Q: How does a nanobody grip a site where two tryptophans lie among acidic and basic side chains? It has to cover greasy rings while finding partners for the charges. The target is a DUF2283 domain-containing protein from Streptomyces.

Target sequence: MSMIKPIEVDWQQETGRLHIRYEHPDGRHTRTPAHRESVPARAVLDLDEDGRLLDADIKGLTPTVVRRLAPYSCSSVTENSGPGISLDADAAWLWLHLRKGPRDRQLRGDAHVLLDFRDGLLAEVTLTLHEARGRTAEMSG

Starting nanobody: QVQLVESGGGLVQAEGSLRLSCLVSGDIPDRYHLGWYRQAPGKQREFVARISDSGNIDYADSVRGRFTISKDNSKKTLYLQMGSLQPEDTAVYYCRLTTKPSYWGQGTQVTVSS

The predicted pose of the binder on its target:
């Protein structure tokens, strides 16, 4: 699927809130109202040693949300892609690739996720992770 | 650059057990998921089980409690231990390494007779 770069990534560890805004493909800021999907989900967040967010895994998506994310179902994306969006429709699972680097720790828990779509593409993600629980690096193998 | 080879499929009686293996060769990225997917005749492929590089595990509801996913990093092998097998578990089982890009195995047939 097309490579969409985030314009803004804001992770607030104390509140468990993540906000991502993506660049629109044609470069225009549209005034078209976003279509919003609001879903409960489970999330896993990978962080580096400086507390910067590397990846976000979002699981338990509804069939409606999975269908809206169909453009991101990439099975042949080339290895050198930067930050991006990957959907595993069979598993109802969305993987947001935010930053490369070694993982230091992992936070997981229940989340509330807002997905805003403009012109059929994901424009914004707002995620609130409730009572995050960390996993130490030794559990990652 | 990555290859996945499944083995361990076959014919088994209902209530039986079977262990699938998936050998992963090549340069495995630091962050990945390894998983099992299956496709029965006339049906869409469905998720079965997944384990991340960090050990996080997830199962489809239809197999939870009956199937166990595991990996052996030293042998670069993913396993699926299938117990209490039913005819509805009959499918081609595929191994997948999910990263950028994703890689699929060729599939192995599992047939559960009643």

A: Every structure and binding outcome here is predicted, not measured. Numbering runs sequentially along each chain rather than following an antibody scheme. Each design is made from, and compared with, the best design so far.

Q: Could H33M+S54M cost the binder some of its grip?

A: Yes, the predicted grip loosens. His33 in CDR1 hydrogen-bonds to target Asp57 and rests against target Trp93, while Ser54 in CDR2 hydrogen-bonds to target Gln106. Methionine probably cannot replace either bond, but the variant has no reliable pose, and neither mutation can be singled out.

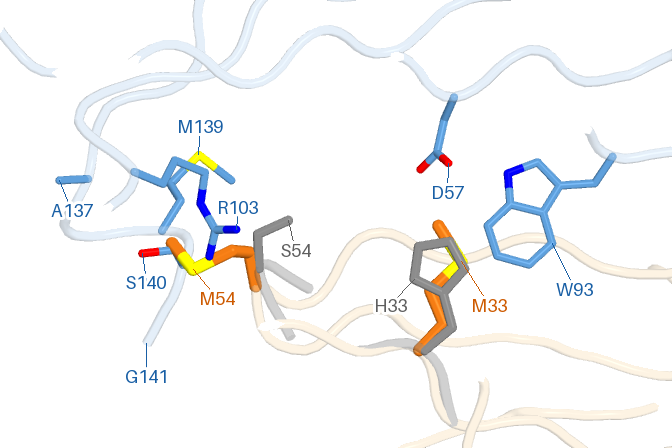
H33M+S54M is overlaid on the earlier pose, with old side chains gray, new ones orange and target residues, including Asp57 and Trp93, blue. Dashes in these pictures mark polar contacts in a single prediction; the text follows the consensus of the predictions, so the two can differ.

Q: S54E: good idea or bad idea for binding?

A: Bad idea; predicted binding drops. The longer, charged glutamate may not fit where serine reaches target Gln106, though its own contacts are uncertain.

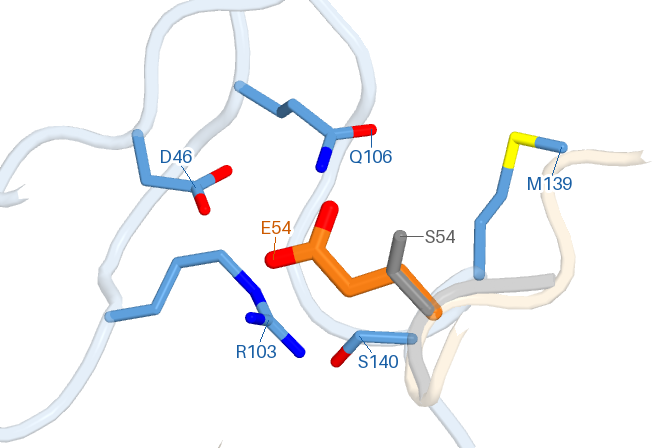
S54E is overlaid on the earlier pose near target Asp46, Arg103 and Gln106.

Q: Is binding gained or reduced with G55L+N56H?

A: Reduced, in the prediction. In CDR2, Gly55 has no consistent target contact, and Asn56 hydrogen-bonds to target Arg108. The new arrangement is unclear: leucine might strain the loop, or histidine might lose that bond.

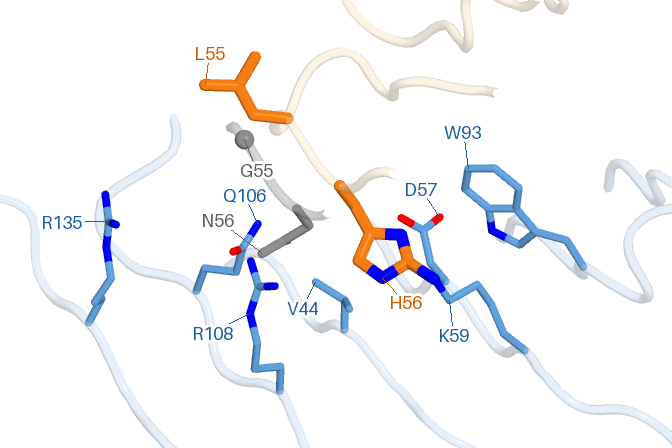
G55L+N56H appears with target Lys59, Gln106 and Arg108.

Q: Could R31Y+T99Y weaken the hold?

A: Yes, the modelled hold weakens. Arg31 in CDR1 forms a salt bridge with target Asp55, whereas Thr99 in CDR3 only grazes target Trp95. Losing the positive charge is a plausible cause, but the tyrosines arrive together and neither is placed reliably.

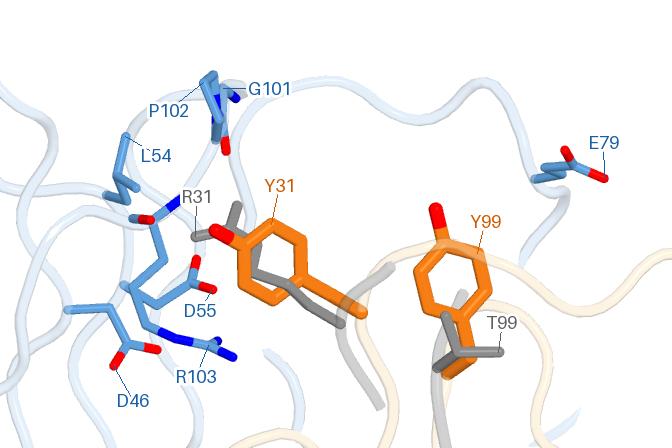
R31Y+T99Y is overlaid on the earlier pose near target Asp46, Leu54 and Asp55.

Q: Is N56S+K100R a good or bad idea?

A: A good one: predicted affinity rises, and both mutations carry forward. Ser56 keeps the hydrogen bond to target Arg108. In CDR3, Arg100, like the lysine, lies against target His97 and bonds to the backbone of target Gly82, though the bond to target Ser81 goes. Binder Arg31 also gains a bond to the backbone of target Gly101. This design alone cannot say which mutation helps.

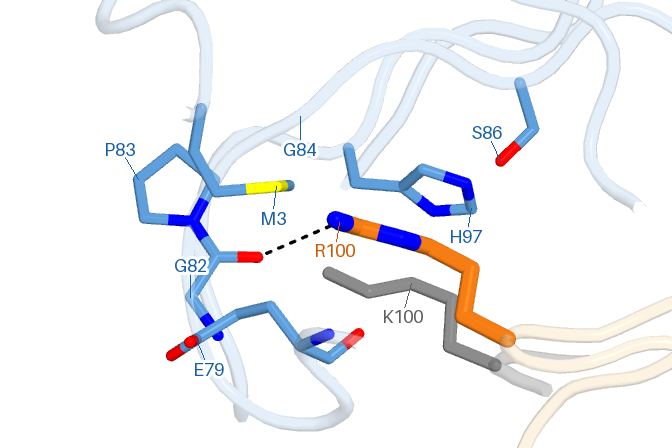
K100R appears with target Gly82, Pro83 and His97.

Q: Does D58K increase or reduce binding?

A: It sharply reduces predicted binding. Asp58 in CDR2 sits against target Lys59 and forms a salt bridge with it. No dependable pose emerges, but two lysines would be expected to repel.

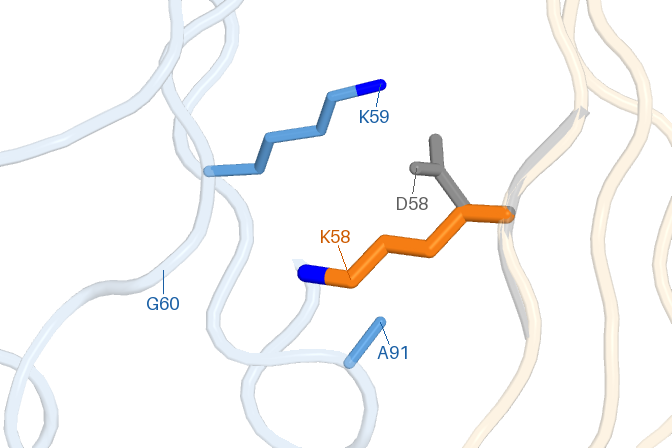
D58K is overlaid on the earlier pose near target Lys59.

Q: Could R31K+R96G cost some grip?

A: Yes, a great deal, as modelled. Binder Arg31 touches target Leu54 and Trp95, pairs with target Asp55, and bonds to the backbones of target Arg99 and Gly101. Arg96 in CDR3 pairs with target Asp88 and bonds to the backbone of target Cys74. Lysine offers fewer hydrogen-bond donors and glycine has no side chain, so either could be responsible; the new contacts are unresolved.

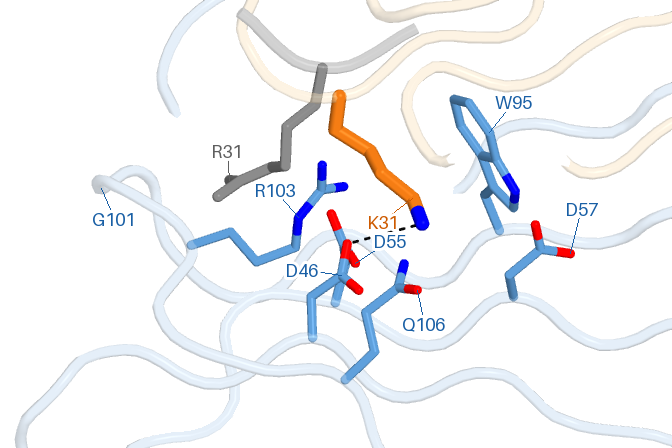
R31K appears with target Asp55, Trp95 and Gly101.

Q: And D53N, good idea or bad?

A: Bad; computed binding falls steeply. Asp53 in CDR2 forms a salt bridge with target Arg103. Asparagine is similar in size but neutral, which suggests the charge matters, although the variant's pose is uncertain.

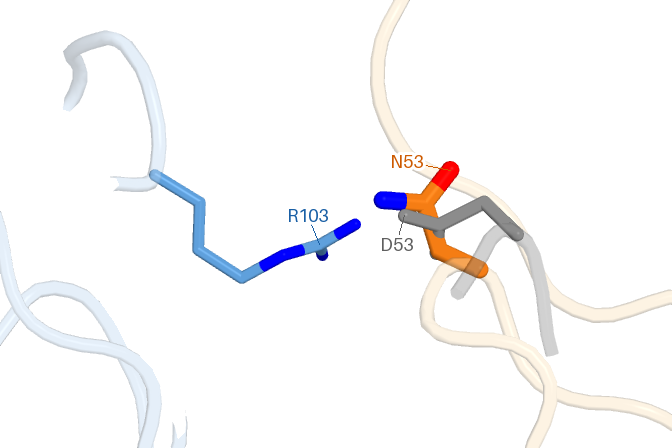
D53N is overlaid on the earlier pose beside target Arg103.

Q: Is binding gained or reduced with S54E+T98P?

A: Greatly reduced, by prediction, with no trustworthy pose. Glutamate again replaces the serine that bonds to target Gln106. Thr98 in CDR3 leans on target Trp95, and proline may add to the harm by distorting the backbone there.

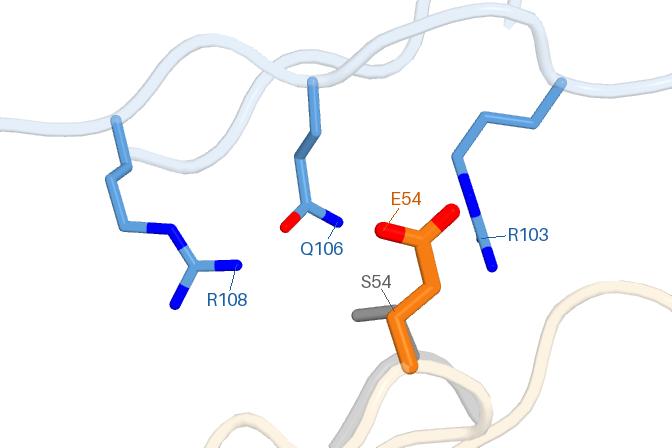
S54E is overlaid on the earlier pose near target Arg103, Gln106 and Arg108.

Q: Might D53Q+S102G loosen the grip?

A: Yes, the predicted grip is far looser. Neutral glutamine cannot reproduce the salt bridge to target Arg103, which fits the asparagine result. Ser102 in CDR3 only brushes target Cys74, but its loss may contribute too. Neither replacement has a clear position.

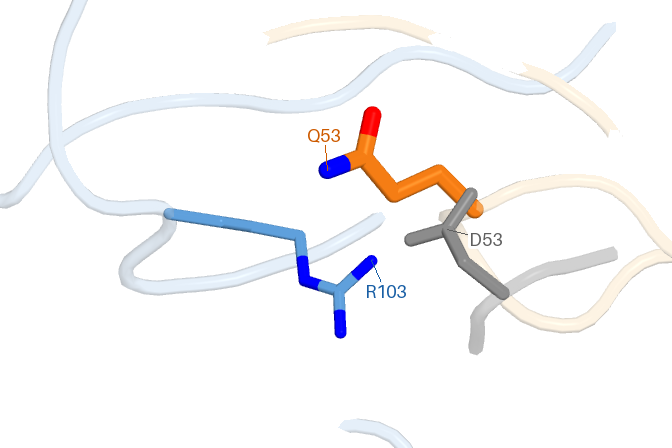
D53Q appears with target Arg103.

Q: R96F+S102N: good or bad for binding?

A: Bad; expected affinity drops. Phenylalanine, like glycine, lacks the charge that binder Arg96 offers target Asp88. Asparagine also replaces the serine near target Cys74, and the uncertain pose cannot separate the two effects.

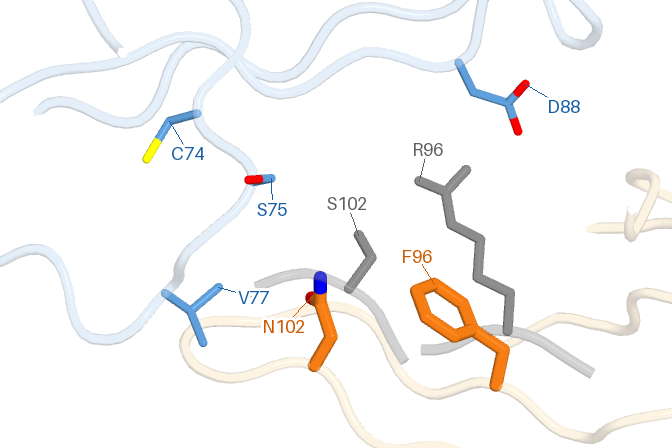
R96F+S102N appears with target Cys74 and Asp88.

Q: Does binding rise or fall with R100K?

A: It falls a long way in the prediction. Restoring lysine while keeping Ser56 points to Arg100 as the source of the earlier gain. Its flat guanidinium group may suit target His97 and the backbone of target Gly82 better. Still, lysine reaches both in the starting design and has no settled pose here, so contacts don't fully explain the drop.

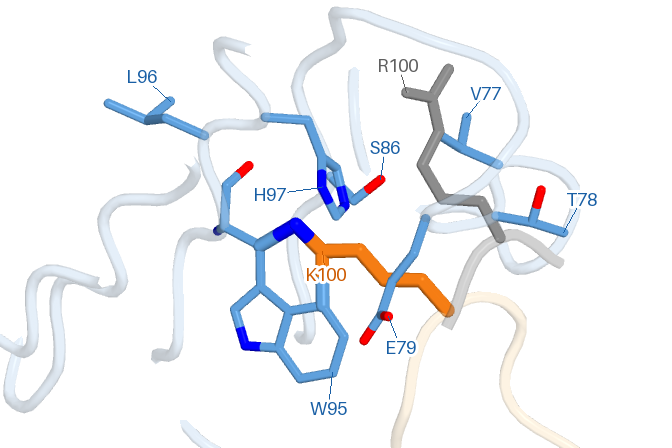
R100K appears with target Ser86, Trp95 and His97.

Q: Could S102G alone cost any grip?

A: Yes, the modelled grip loosens. Serine's faint contact with target Cys74 hardly explains this, and glycine's placement is uncertain.

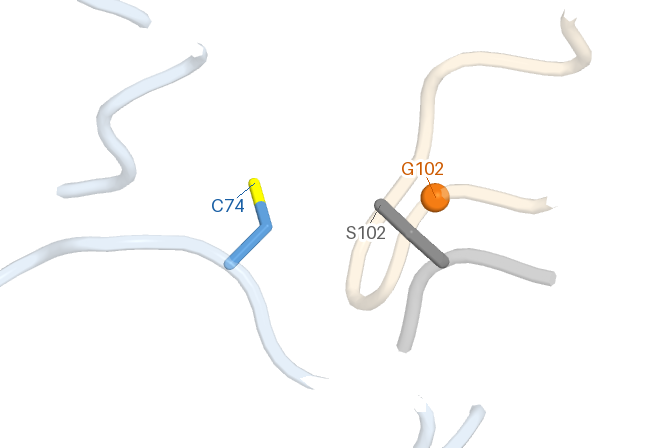
S102G appears with target Cys74.

Q: Is P101G a good or bad idea?

A: Good: predicted affinity rises greatly, and this becomes the best design so far. The CDR3 proline only skims target Ser76 and Val77; glycine does likewise and also brushes target Cys74. The larger changes lie elsewhere. Binder Arg31 gains a salt bridge to target Asp46, binder Thr98 meets target Trp93, and binder Thr99 gains a backbone hydrogen bond to target Ser86. Framework Tyr37 and Arg45 lose their contacts with target Asp90. A more flexible loop may let the binder settle differently.

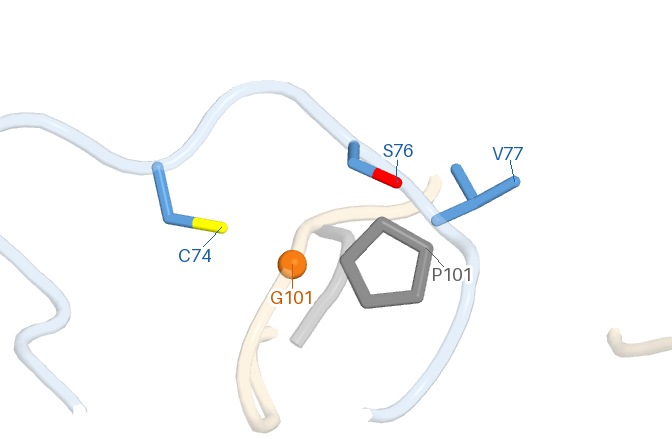
P101G appears with target Cys74, Ser76 and Val77.

Q: Is binding gained or reduced with T98I+T99M?

A: Gained, by a large predicted margin, and both mutations stay. Ile98 covers target Trp93 and Trp95 as threonine does, but its greasier side chain probably suits the rings better. Met99 keeps the backbone bonds to target Ser86 and His97 and adds contact with target Val77. Binder Phe47 and Ser102 gain backbone bonds to target Asp90 and Ser75, respectively, while binder Arg100 loses one to target Ser86. The credit belongs to the pair.

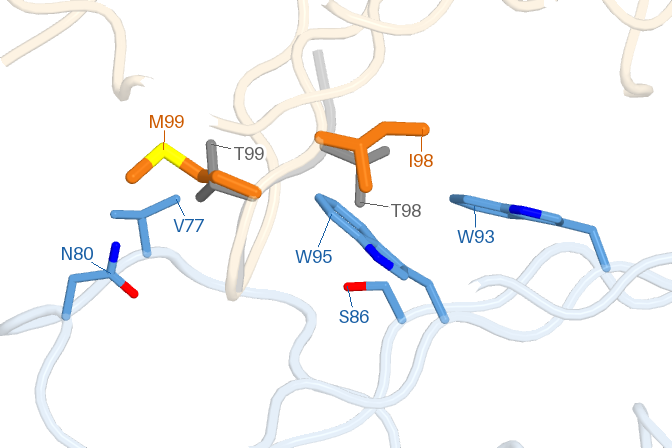
T98I+T99M appears with target Val77, Trp93 and Trp95.

Q: Which design comes out best overall?

A: The one carrying N56S+T98I+T99M+K100R+P101G. It is predicted to bind far better than the starting nanobody, with a confidently modelled interface.

Its sequence: QVQLVESGGGLVQAEGSLRLSCLVSGDIPDRYHLGWYRQAPGKQREFVARISDSGSIDYADSVRGRFTISKDNSKKTLYLQMGSLQPEDTAVYYCRLIMRGSYWGQGTQVTVSS

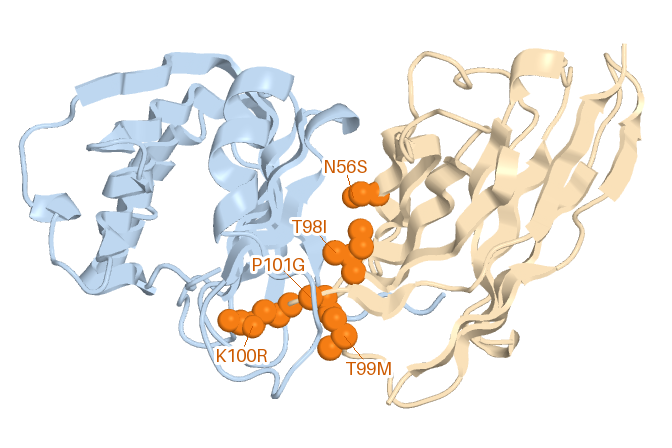
The final complex shows the target in pale blue and the binder in pale orange, with side chains that differ from the start as orange spheres.

Q: So what does this target want from a binder?

A: The predictions favor nonpolar contact supported by matched charges. On the binder, Ile98 and His33 cover the two tryptophans, while Met99 and Tyr103 meet target Val77. Arginines at binder positions 31 and 96 pair with target Asp55 and Asp88, and aspartates at 53 and 58 pair with target Arg103 and Lys59. In CDR3, arginine is favored over lysine at 100, and glycine over proline at 101.

They disfavor neutralizing binder Asp53, reversing the charge of Asp58, and replacing Ser54 with glutamate. Keeping Arg31, His33 and Arg96 also looks wise, though that evidence comes only from paired mutations. Flexibility seems to help only in the right place: glycine improves predicted binding at binder position 101 but weakens it next door at 102.